# Antibody Fv design against a thiol-disulfide isomerase

The target was a thiol-disulfide isomerase from the FCB group.

Target sequence: MVLFFSVSLLGCKSTSDNLSWKENLDEALKTAQLENKTVLVNFTGSDWCIWCKRLNEEVFSKPEFAEYAEKNLVLVKIDFPREKEQTQETKFYNQQLAAQYKIEGYPTIVLLRKDGSQLGVTGYQEGGATSYVQHLQSFK

Starting Fv, numbered sequentially along each chain: VH: EVQLQQSGAELVKPGASVKISCKASGYDFTDYYMNWVKQSRGKSLEWIGYIRPFPGLANYNQRFKGKATLTVDKSSSTAYIQLNSLTSEDSAVYYCARFDLRELIGMAYWGQGTSVTVSS VL: DIVMTQTTSSLSASLGDRVTISCRASQDIDDYLNWYQQKPDGTVKLLLYYTDRLQSGVPSRFSGSGSGTDYSLTISNLEPEDIATYYCQQLYNLPWTFGGGTKLEIK

Modelled complex:
């Protein structure tokens, strides 16, 4: 009982459980400016999009992503569900953001600088969380 | 009370530039988008674009790219449109209108309009 | 671009009449449709949003209906202050576009 501080305990206790996905891009941009971070906008179909689910399972839920995101990113989820209920206000907001960024498929990941300018656009990538973090870092 | 007060009418020569202001009051200027809309005499309304006052980034109708530049001054709660290389086809009334992206309402609050006349 | 068509450019009606102004979109716009009133002095006012939701301060004699590509504005019990031009606007996709307007005159 006294030796529960083992490496396995430390390695399993990640910050991924504490990641906050905002639903308001405008608030995220204010946070990113204050904290000197990049905004990651995830345009997703949470309850139908196979590649969106794989991206979440292989990357966003992993401690390697959580560690990178906590220091470097403000996370925004813009969801387009088919079964889950949304208010008309949320549907409109999400639709207008998709129109603004010309979203044509899911998942689409838009990286924004803290000044709101577009740093890059990407999607699902094979290779897991460590590889995906390196992929995100390749946008200058 | 939400108010949008636009600058006065402009009479300008072809090839010149003009800058129209829209001063906002009665709300937090950085929380809402400001739209600009053109109406040529006897014609319908055309959406020019909008600007997020924070961080100051605009999105344009492609028809107006290169013609119009949208900016803001957050300290004075004022939005601007600059029109360049004016021709007679730019003669119109220009409106600012507040947009609430987080609600379905759209353009609920409009400025009074600014007439621009481009005379040869 | 989504084209918004108001085929009636002008109409004339009597006080107390019920009038209907039509607006057609070139594609399904999923009820993201607003109506505006422009008075002769150029003042623009939102009347209805999201097809049938009445803006605050707008009289209940204004109503909206429609779906898909076909929408309408109805004014019941026409009053003198209703002399204006009426525009529809879609907010489904950028660029947002307006109809050509319908000018209402009272006999």
């Amino acid at each position: 009982m006294v030796l529960f501080f083992s490496v396995s305990l430390l390695g399993c206790k990640s910050t991924s459980d504490n990641l906050s996905w905002k639903e308001n891009l405008d608030e995220a941009l204010k946070t990113a400016q204050l904290e000197n971070k990049t905004v990651l906008v995830n345009f997703t179909g949470s309850d139908w999009c196979i590649w969106c689910k794989r991206l979440n399972e292989e990357v966003f839920s992993k401690p390697e992503f959580a560690e990178y995101a906590e220091k470097n990113l403000v996370l925004v989820k813009i969801d387009f569900p088919r079964e889950k209920e949304q208010t008309q206000e949320t549907k409109f907001y999400n639709q207008q953001l998709a129109a603004q960024y010309k979203i044509e498929g899911y998942p689409t990941i838009v990286l924004l600088r803290k000044d709101g300018s577009q740093l890059g656009v990407t999607g699902y990538q094979e290779g897991g969380a460590t590889s995906y973090v390196q992929h995100l870092q390749s946008f200058k | 009370e939400v108010q949008l007060q636009q600058s006065g009418a402009e009479l300008v020569k072809p090839g010149a530039s003009v800058k129209i202001s829209c001063k906002a009051s009665g709300y937090d200027f950085t929380d809402y988008y400001m739209n600009w809309v053109k109406q040529s005499r006897g014609k319908s309304l055309e959406w020019i674009g909008y600007i997020r006052p924070f961080p100051g980034l605009a999105n344009y109708n492609q028809r107006f790219k290169g013609k119009a530049t949208l900016t803001v001054d957050k300290s004075s709660s004022t939005a601007y449109i600059q029109l360049n290389s004016l021709t007679s086809e730019d003669s119109a009334v220009y409106y600012c209108a507040r947009f609430d992206l987080r609600e379905l309402i759209g353009m609920a609050y409009w400025g009074q309009g600014t007439s621009v006349t481009v005379s040869s | 671009d989504i084209v918004m068509t108001q085929t009636t450019s002008s109409l004339s009606a009597s006080l107390g009449d019920r009038v209907t102004i039509s607006c057609r979109a070139s594609q399904d716009i999923d009820d993201y449709l607003n109506w505006y009133q422009q008075k002769p002095d150029g003042t623009v006012k939102l009347l209805l949003y999201y097809t049938d939701r009445l803006q605050s301060g707008v009289p209940s004699r204004f109503s909206g209906s429609g779906s898909g590509t076909d929408y309408s504005l109805t004014i019941s019990n026409l009053e003198p202050e209703d002399i204006a031009t009426y525009y529809c606007q879609q907010l489904y996709n950028l660029p947002w576009t307006f109809g050509g307007g319908t000018k209402l005159e009272i006999k």

All structures and effects on binding described here came from computational prediction, not from experiments.

## Around Phe92 and the Asp115 loop

Round 1 combined L:Y32E and L:L91T (H: and L: mark the binder's heavy and light chains; target residues have no prefix). L:Tyr32 and L:Leu91 both lay against Phe92, and the L:Leu91 backbone hydrogen-bonded to Gln96. The variant scored far below the starting design, which remained the parent. It could not be placed reliably on the target. Two polar replacements probably deprived Phe92 of its hydrophobic cover.

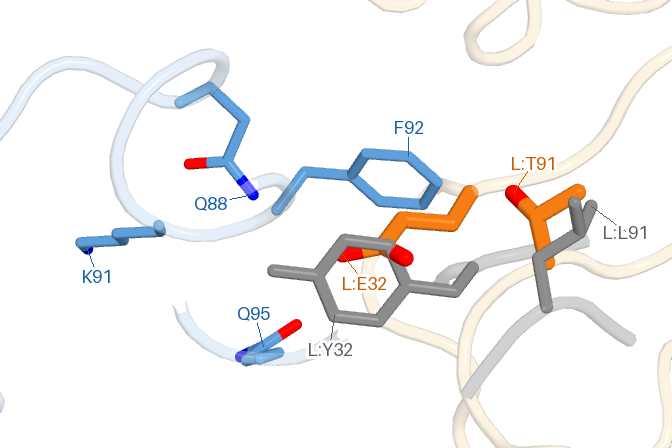
L:L91T and L:Y32E, with old side chains in gray, new ones in orange, and target Gln88, Lys91, Phe92 and Gln95 in blue. Only one of the repeated predictions is pictured each time, with dashes for its possible hydrogen bonds; some don't hold up in repeat predictions, and the text doesn't count them.

Round 2 made H:P55T and H:L104M. H:Pro55 had touched Leu29 and Asp115, while H:Leu104 rested on Gln88, Glu89 and Phe92. Predicted affinity increased, and both mutations were kept. H:Thr55 met Asp115 and Gly116, H:Met104 retained the leucine's partners, and H:Leu101 now reached Phe92. Flexible methionine may have eased packing around that ring, though the threonine could also have contributed.

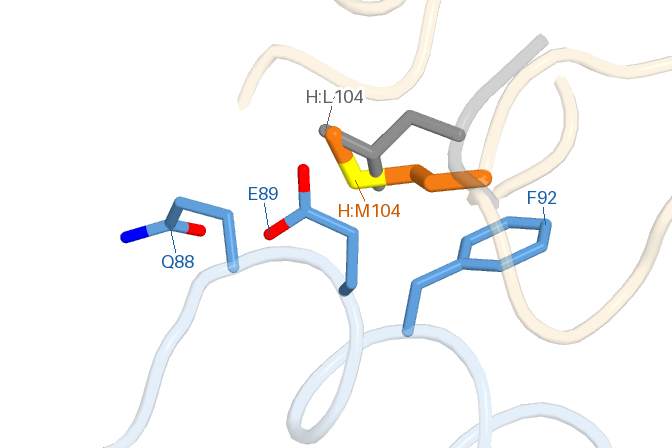
H:L104M beside target Gln88, Glu89 and Phe92.

Round 3 exchanged two aromatics, L:Y32W and L:W96Y. L:Tyr32 had contacted Phe92, and L:Trp96 had both touched and hydrogen-bonded to Gln96. The modelled interaction got stronger, making this the new parent. L:Trp32 spanned Lys91, Phe92 and Gln95, while L:Tyr96 preserved both interactions with Gln96. Wider coverage of the helix by the indole was one plausible reason, but neither mutation was tested alone.

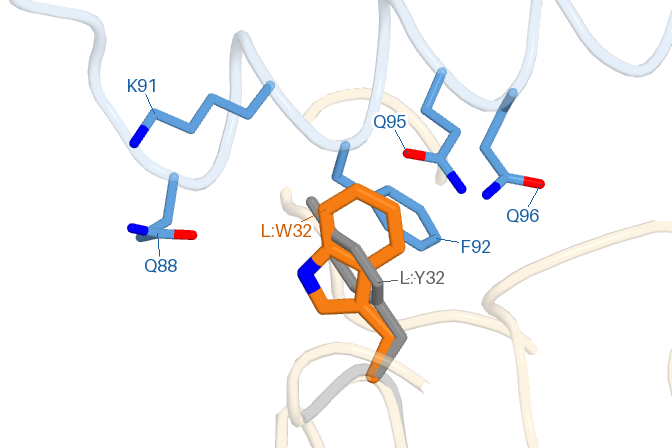
L:Y32W with target Lys91, Phe92, Gln95 and their neighbours.

In round 4, H:T55F replaced the threonine touching Asp115 and Gly116, and L:R53E replaced the arginine salt-bridged to Glu89. The variant scored about level with the parent and was not kept. H:Phe55 contacted Leu29 and Asp115, whereas L:Glu53 had no lasting partner. H:Arg52 lost its hydrogen bond to Gln100, and contact lapsed between H:Phe54 and Leu29 and between H:Leu101 and Phe92. Either these losses, salt bridge included, mattered little, or the new ring offset them.

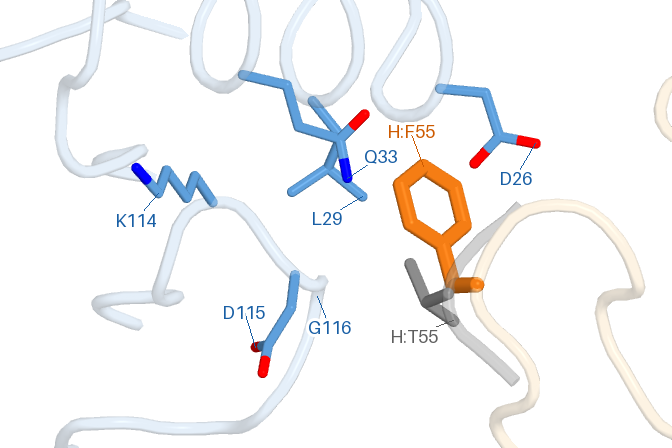
H:T55F near target Leu29, Asp115 and Gly116.

## Gln95, Lys30 and the interface edges

Round 5 paired L:R53H with L:Y92D. L:Arg53 had formed the Glu89 salt bridge, and L:Tyr92 had leaned on Gln95 while hydrogen-bonding to it through the backbone. Predicted affinity decreased sharply, so the parent stayed. L:His53 made no persistent contact. L:Asp92 kept the backbone bond, and both it and L:Trp32 gained hydrogen bonds to Gln95. Since round 4 had tolerated losing the salt bridge, trading the tyrosine's packing for a charge that is costly to desolvate seemed the likelier cause.

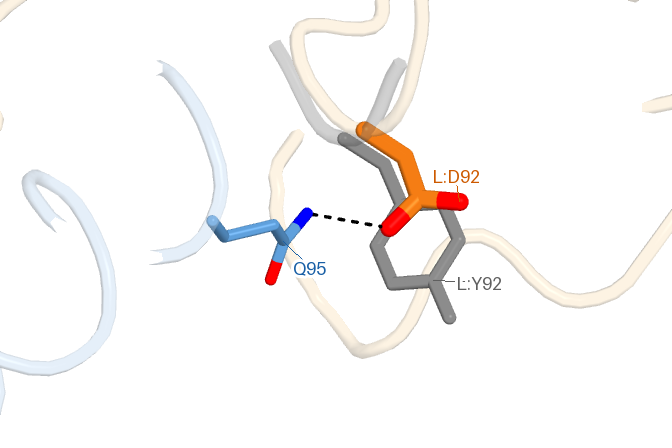
L:Y92D next to target Gln95.

Round 6 introduced H:D31L and L:Y92A, changing the aspartate salt-bridged to Lys30 and the tyrosine lying on Gln95. The pair was predicted to weaken binding and was dropped. H:Leu31 only grazed Asp26 and Lys30, and H:Asp28 took over the salt bridge. L:Ala92 hardly reached Gln95, while L:Trp32 exchanged its packing against Lys91 and Gln95 for a hydrogen bond to Gln95. With Lys30 still paired, thinner packing around Gln95 may have been the greater cost.

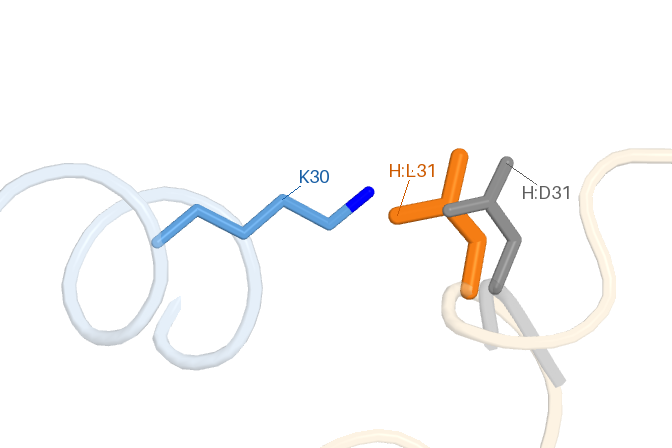
H:D31L and target Lys30.

Round 7 tested H:L57R and L:W32F. H:Leu57 had sat against Gly116, and L:Trp32 against Lys91, Phe92 and Gln95. Predicted affinity was essentially unchanged, and the parent was retained. H:Arg57 lay along Gly116 and Ser117, L:Phe32 touched only Phe92, and H:Leu101 lost its Phe92 contact. A smaller aromatic may have sufficed at L:32, or the added loop contact may have compensated.

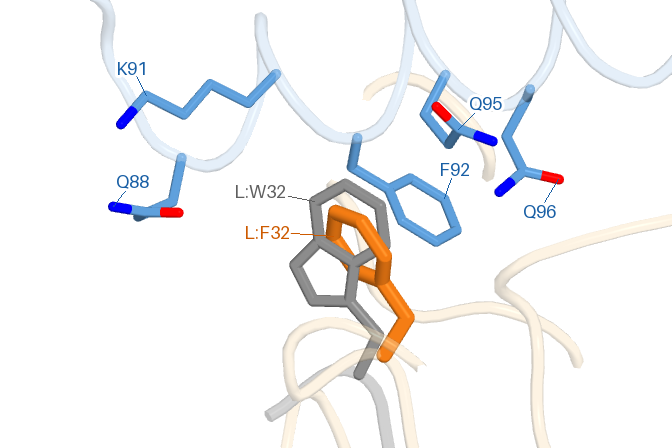
L:W32F facing target Lys91, Phe92 and Gln95.

## Asp26, Gln96 and Gln100

Round 8 brought H:Y33W together with L:L91R. In the parent, H:Tyr33 hydrogen-bonded to Gln100, and L:Leu91 touched Phe92 with its backbone bonded to Gln96. The variant was far inferior by the score and was discarded. No dependable binding arrangement emerged. A long, charged side chain beside Phe92 was a likely problem, although the bulkier tryptophan could not be excluded.

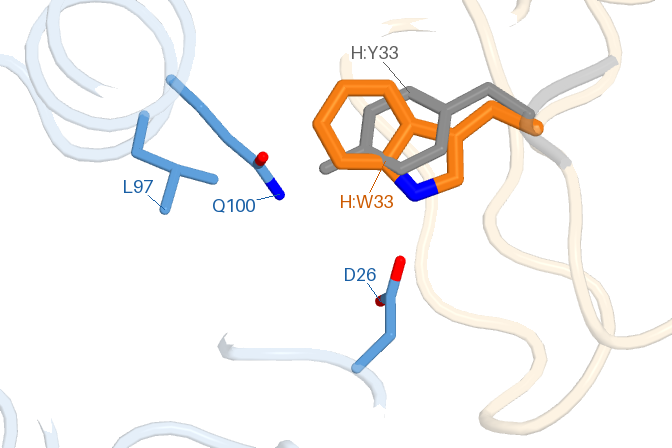
H:Y33W overlaid on the parent's pose, with target Asp26, Leu97 and Gln100.

Round 9 made H:Y33T and L:Y96G. H:Tyr33 had hydrogen-bonded to Gln100, and L:Tyr96 had supplied both packing and a hydrogen bond to Gln96. The modelled interaction got much weaker, and neither mutation was kept. Neither H:Thr33 nor L:Gly96 maintained contact with the target. Removing both rings probably left a gap over the two glutamines.

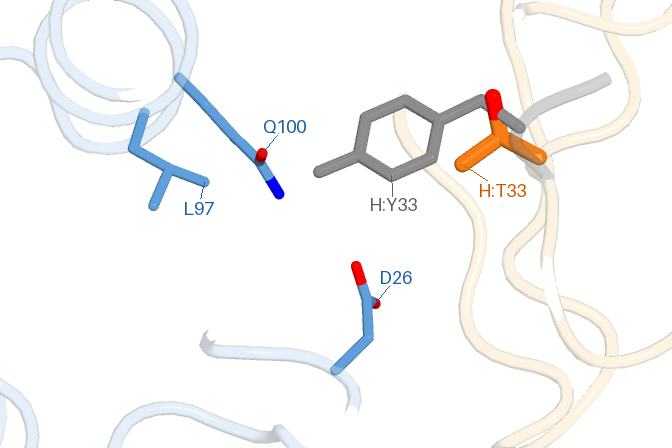
H:Y33T shown with target Asp26, Leu97 and Gln100.

Round 10 combined H:R52F and H:L101R. H:Arg52 had salt-bridged to Asp26, touched Leu29 and hydrogen-bonded to Gln100, while H:Leu101 had contacted Phe92, Tyr93 and Gln96. This variant scored above the parent and replaced it. H:Arg101 took over the bonds to Asp26 and Gln100 while still lying against Tyr93 and Gln96. H:Phe52 rested on Asp26 and H:Phe99 gained contact with Gln96, although H:Tyr33 lost its Gln100 bond and H:Thr55 left Gly116. An unfavorable approach of H:Lys65 to Lys102 also disappeared. Arginine may have served better from CDR-H3, where its aliphatic stem could pack while its charged tip reached both polar partners.

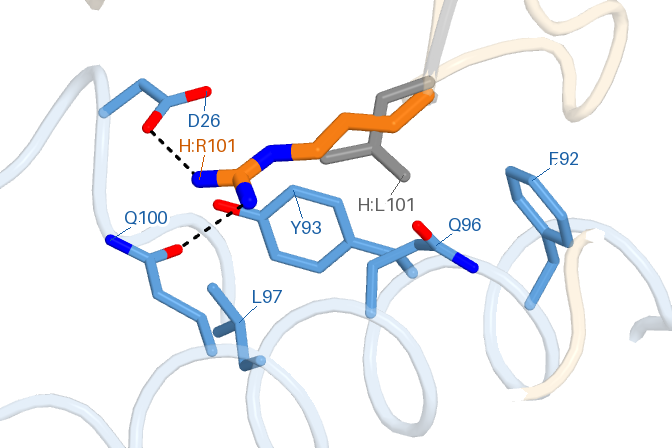
H:L101R among target Asp26, Tyr93, Gln96 and Gln100.

## CDR-H1 and the Gly116–Ser117 loop

Round 11 introduced H:Y33I and H:L57A. By then H:Tyr33 only brushed Asp26 and Gln100, and H:Leu57 covered Gly116 and Ser117. Predicted affinity decreased, leaving the parent in place. Neither new residue held a contact, though H:Tyr50 gained a hydrogen bond to Gln100, H:Phe52 reached Leu29 and H:Thr55 reached Gly116. These gains apparently did not make up for the smaller side chains.

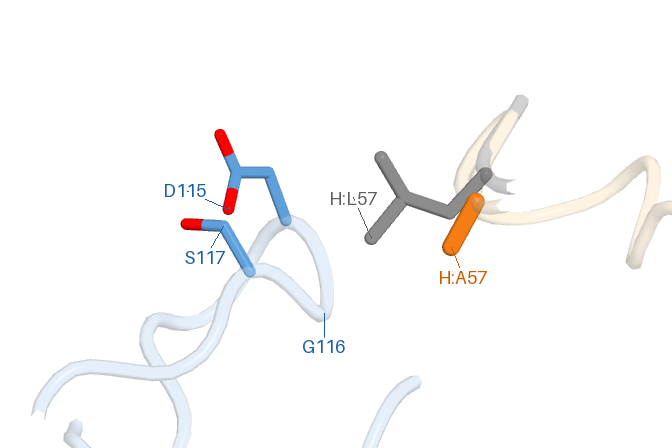
H:L57A beside target Asp115, Gly116 and Ser117.

Round 12 changed the same positions with H:Y33H and H:L57P, again replacing the tyrosine near Asp26 and Gln100 and the leucine on Gly116 and Ser117. The result was inferior by the score and was not carried forward. H:His33 skimmed Asp26, H:Pro57 kept Gly116 but not Ser117, and H:Thr55 gained Leu29. Reduced loop coverage could explain both this round and the previous one, but so could a role for H:Tyr33 in supporting the binder's own loops.

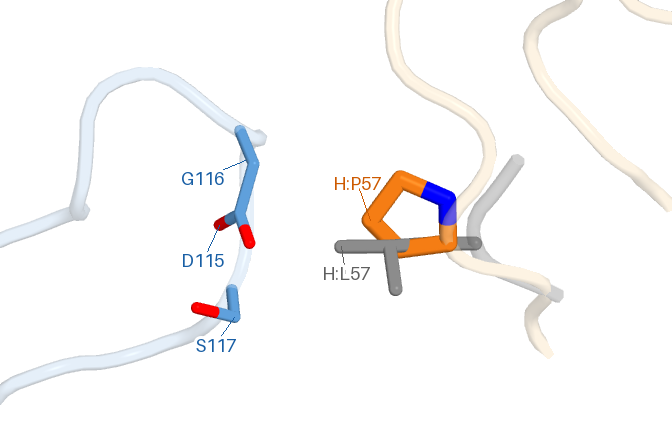
H:L57P at the target's Asp115, Gly116 and Ser117.

## CDR-H3 and the light chain along the Phe92 helix

Round 13 paired H:D100M with L:L91R. H:Asp100 had made only glancing contact with Phe92, whereas L:Leu91 had pressed against it and bonded to Gln96 through the backbone. The mutations were predicted to weaken binding greatly and were dropped. As in round 8, the complex could not be modelled with confidence. L:L91R was common to both rounds, which pointed to charge or bulk beside Phe92, though it was never tried alone.

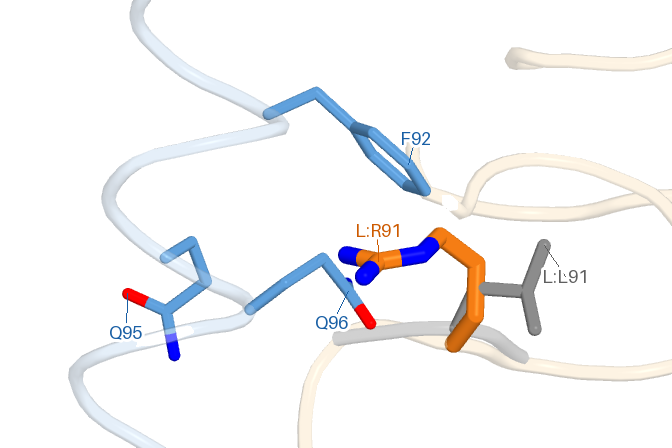
L:L91R superimposed on the parent's pose, with target Phe92, Gln95 and Gln96.

Round 14 restored two starting residues through H:R101L and L:W32Y. H:Arg101 had engaged Asp26, Tyr93, Gln96 and Gln100, and L:Trp32 had touched Lys91 and Phe92. The variant scored below the parent, which was retained. H:Leu101 contacted Phe92, Tyr93 and Gln96, and L:Tyr32 touched Phe92 and hydrogen-bonded to Gln88. H:Arg102 picked up Asp26 and H:Tyr33 regained Gln100, but H:Phe99 lost Gln96 and H:Leu57 lost Ser117. The substitute bonds may have been worth less than those of H:Arg101, although the smaller ring at L:32 could also have mattered.

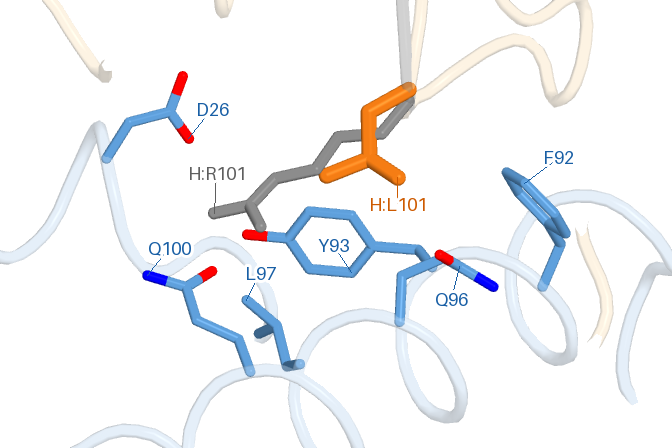
H:R101L with target Asp26, Phe92, Tyr93, Gln96 and Gln100.

## The whole interface

The best design came from round 10 and scored far above the start, with a confidently predicted interface. It carried H:R52F, H:P55T, H:L101R, H:L104M, L:Y32W and L:W96Y.

Final sequence: VH: EVQLQQSGAELVKPGASVKISCKASGYDFTDYYMNWVKQSRGKSLEWIGYIFPFTGLANYNQRFKGKATLTVDKSSSTAYIQLNSLTSEDSAVYYCARFDRREMIGMAYWGQGTSVTVSS VL: DIVMTQTTSSLSASLGDRVTISCRASQDIDDWLNWYQQKPDGTVKLLLYYTDRLQSGVPSRFSGSGSGTDYSLTISNLEPEDIATYYCQQLYNLPYTFGGGTKLEIK

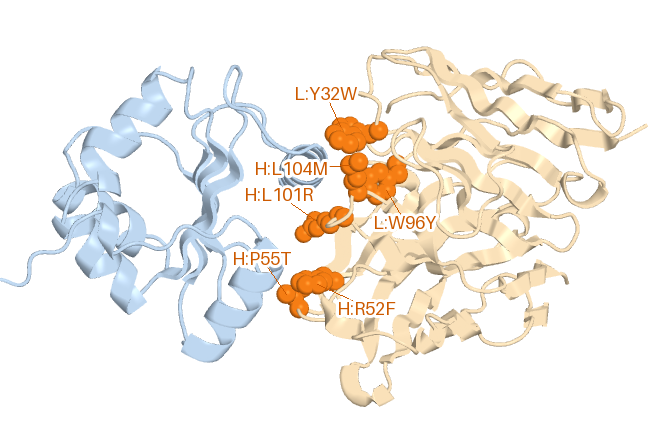
The final complex, with the target in pale blue, the binder in pale orange and side chains that differ from the start as orange spheres.

The predictions favored hydrophobic cover for the target's Phe92: leucine at L:91, phenylalanine at H:99, methionine at H:104 and an aromatic at L:32, which was tryptophan in the best design. Along the same helix, they favored tyrosines at L:92 and L:96 against Gln95 and Gln96. Arginine at H:101, accompanied by phenylalanine at H:52, linked Asp26 and Gln100. At the edges, H:Asp31 paired with Lys30, H:Phe54 covered Leu29, Lys30 and Gln33, and a long side chain at H:57 reached Gly116 and Ser117. The salt bridge from L:Arg53 to Glu89 appeared less essential.

The predictions disfavored variants with polar or charged replacements at L:91, without a ring at L:32, L:92 or L:96, with a short residue at H:57, or with H:Tyr33 replaced. Every round changed two residues, so each preference at a single position remained an inference.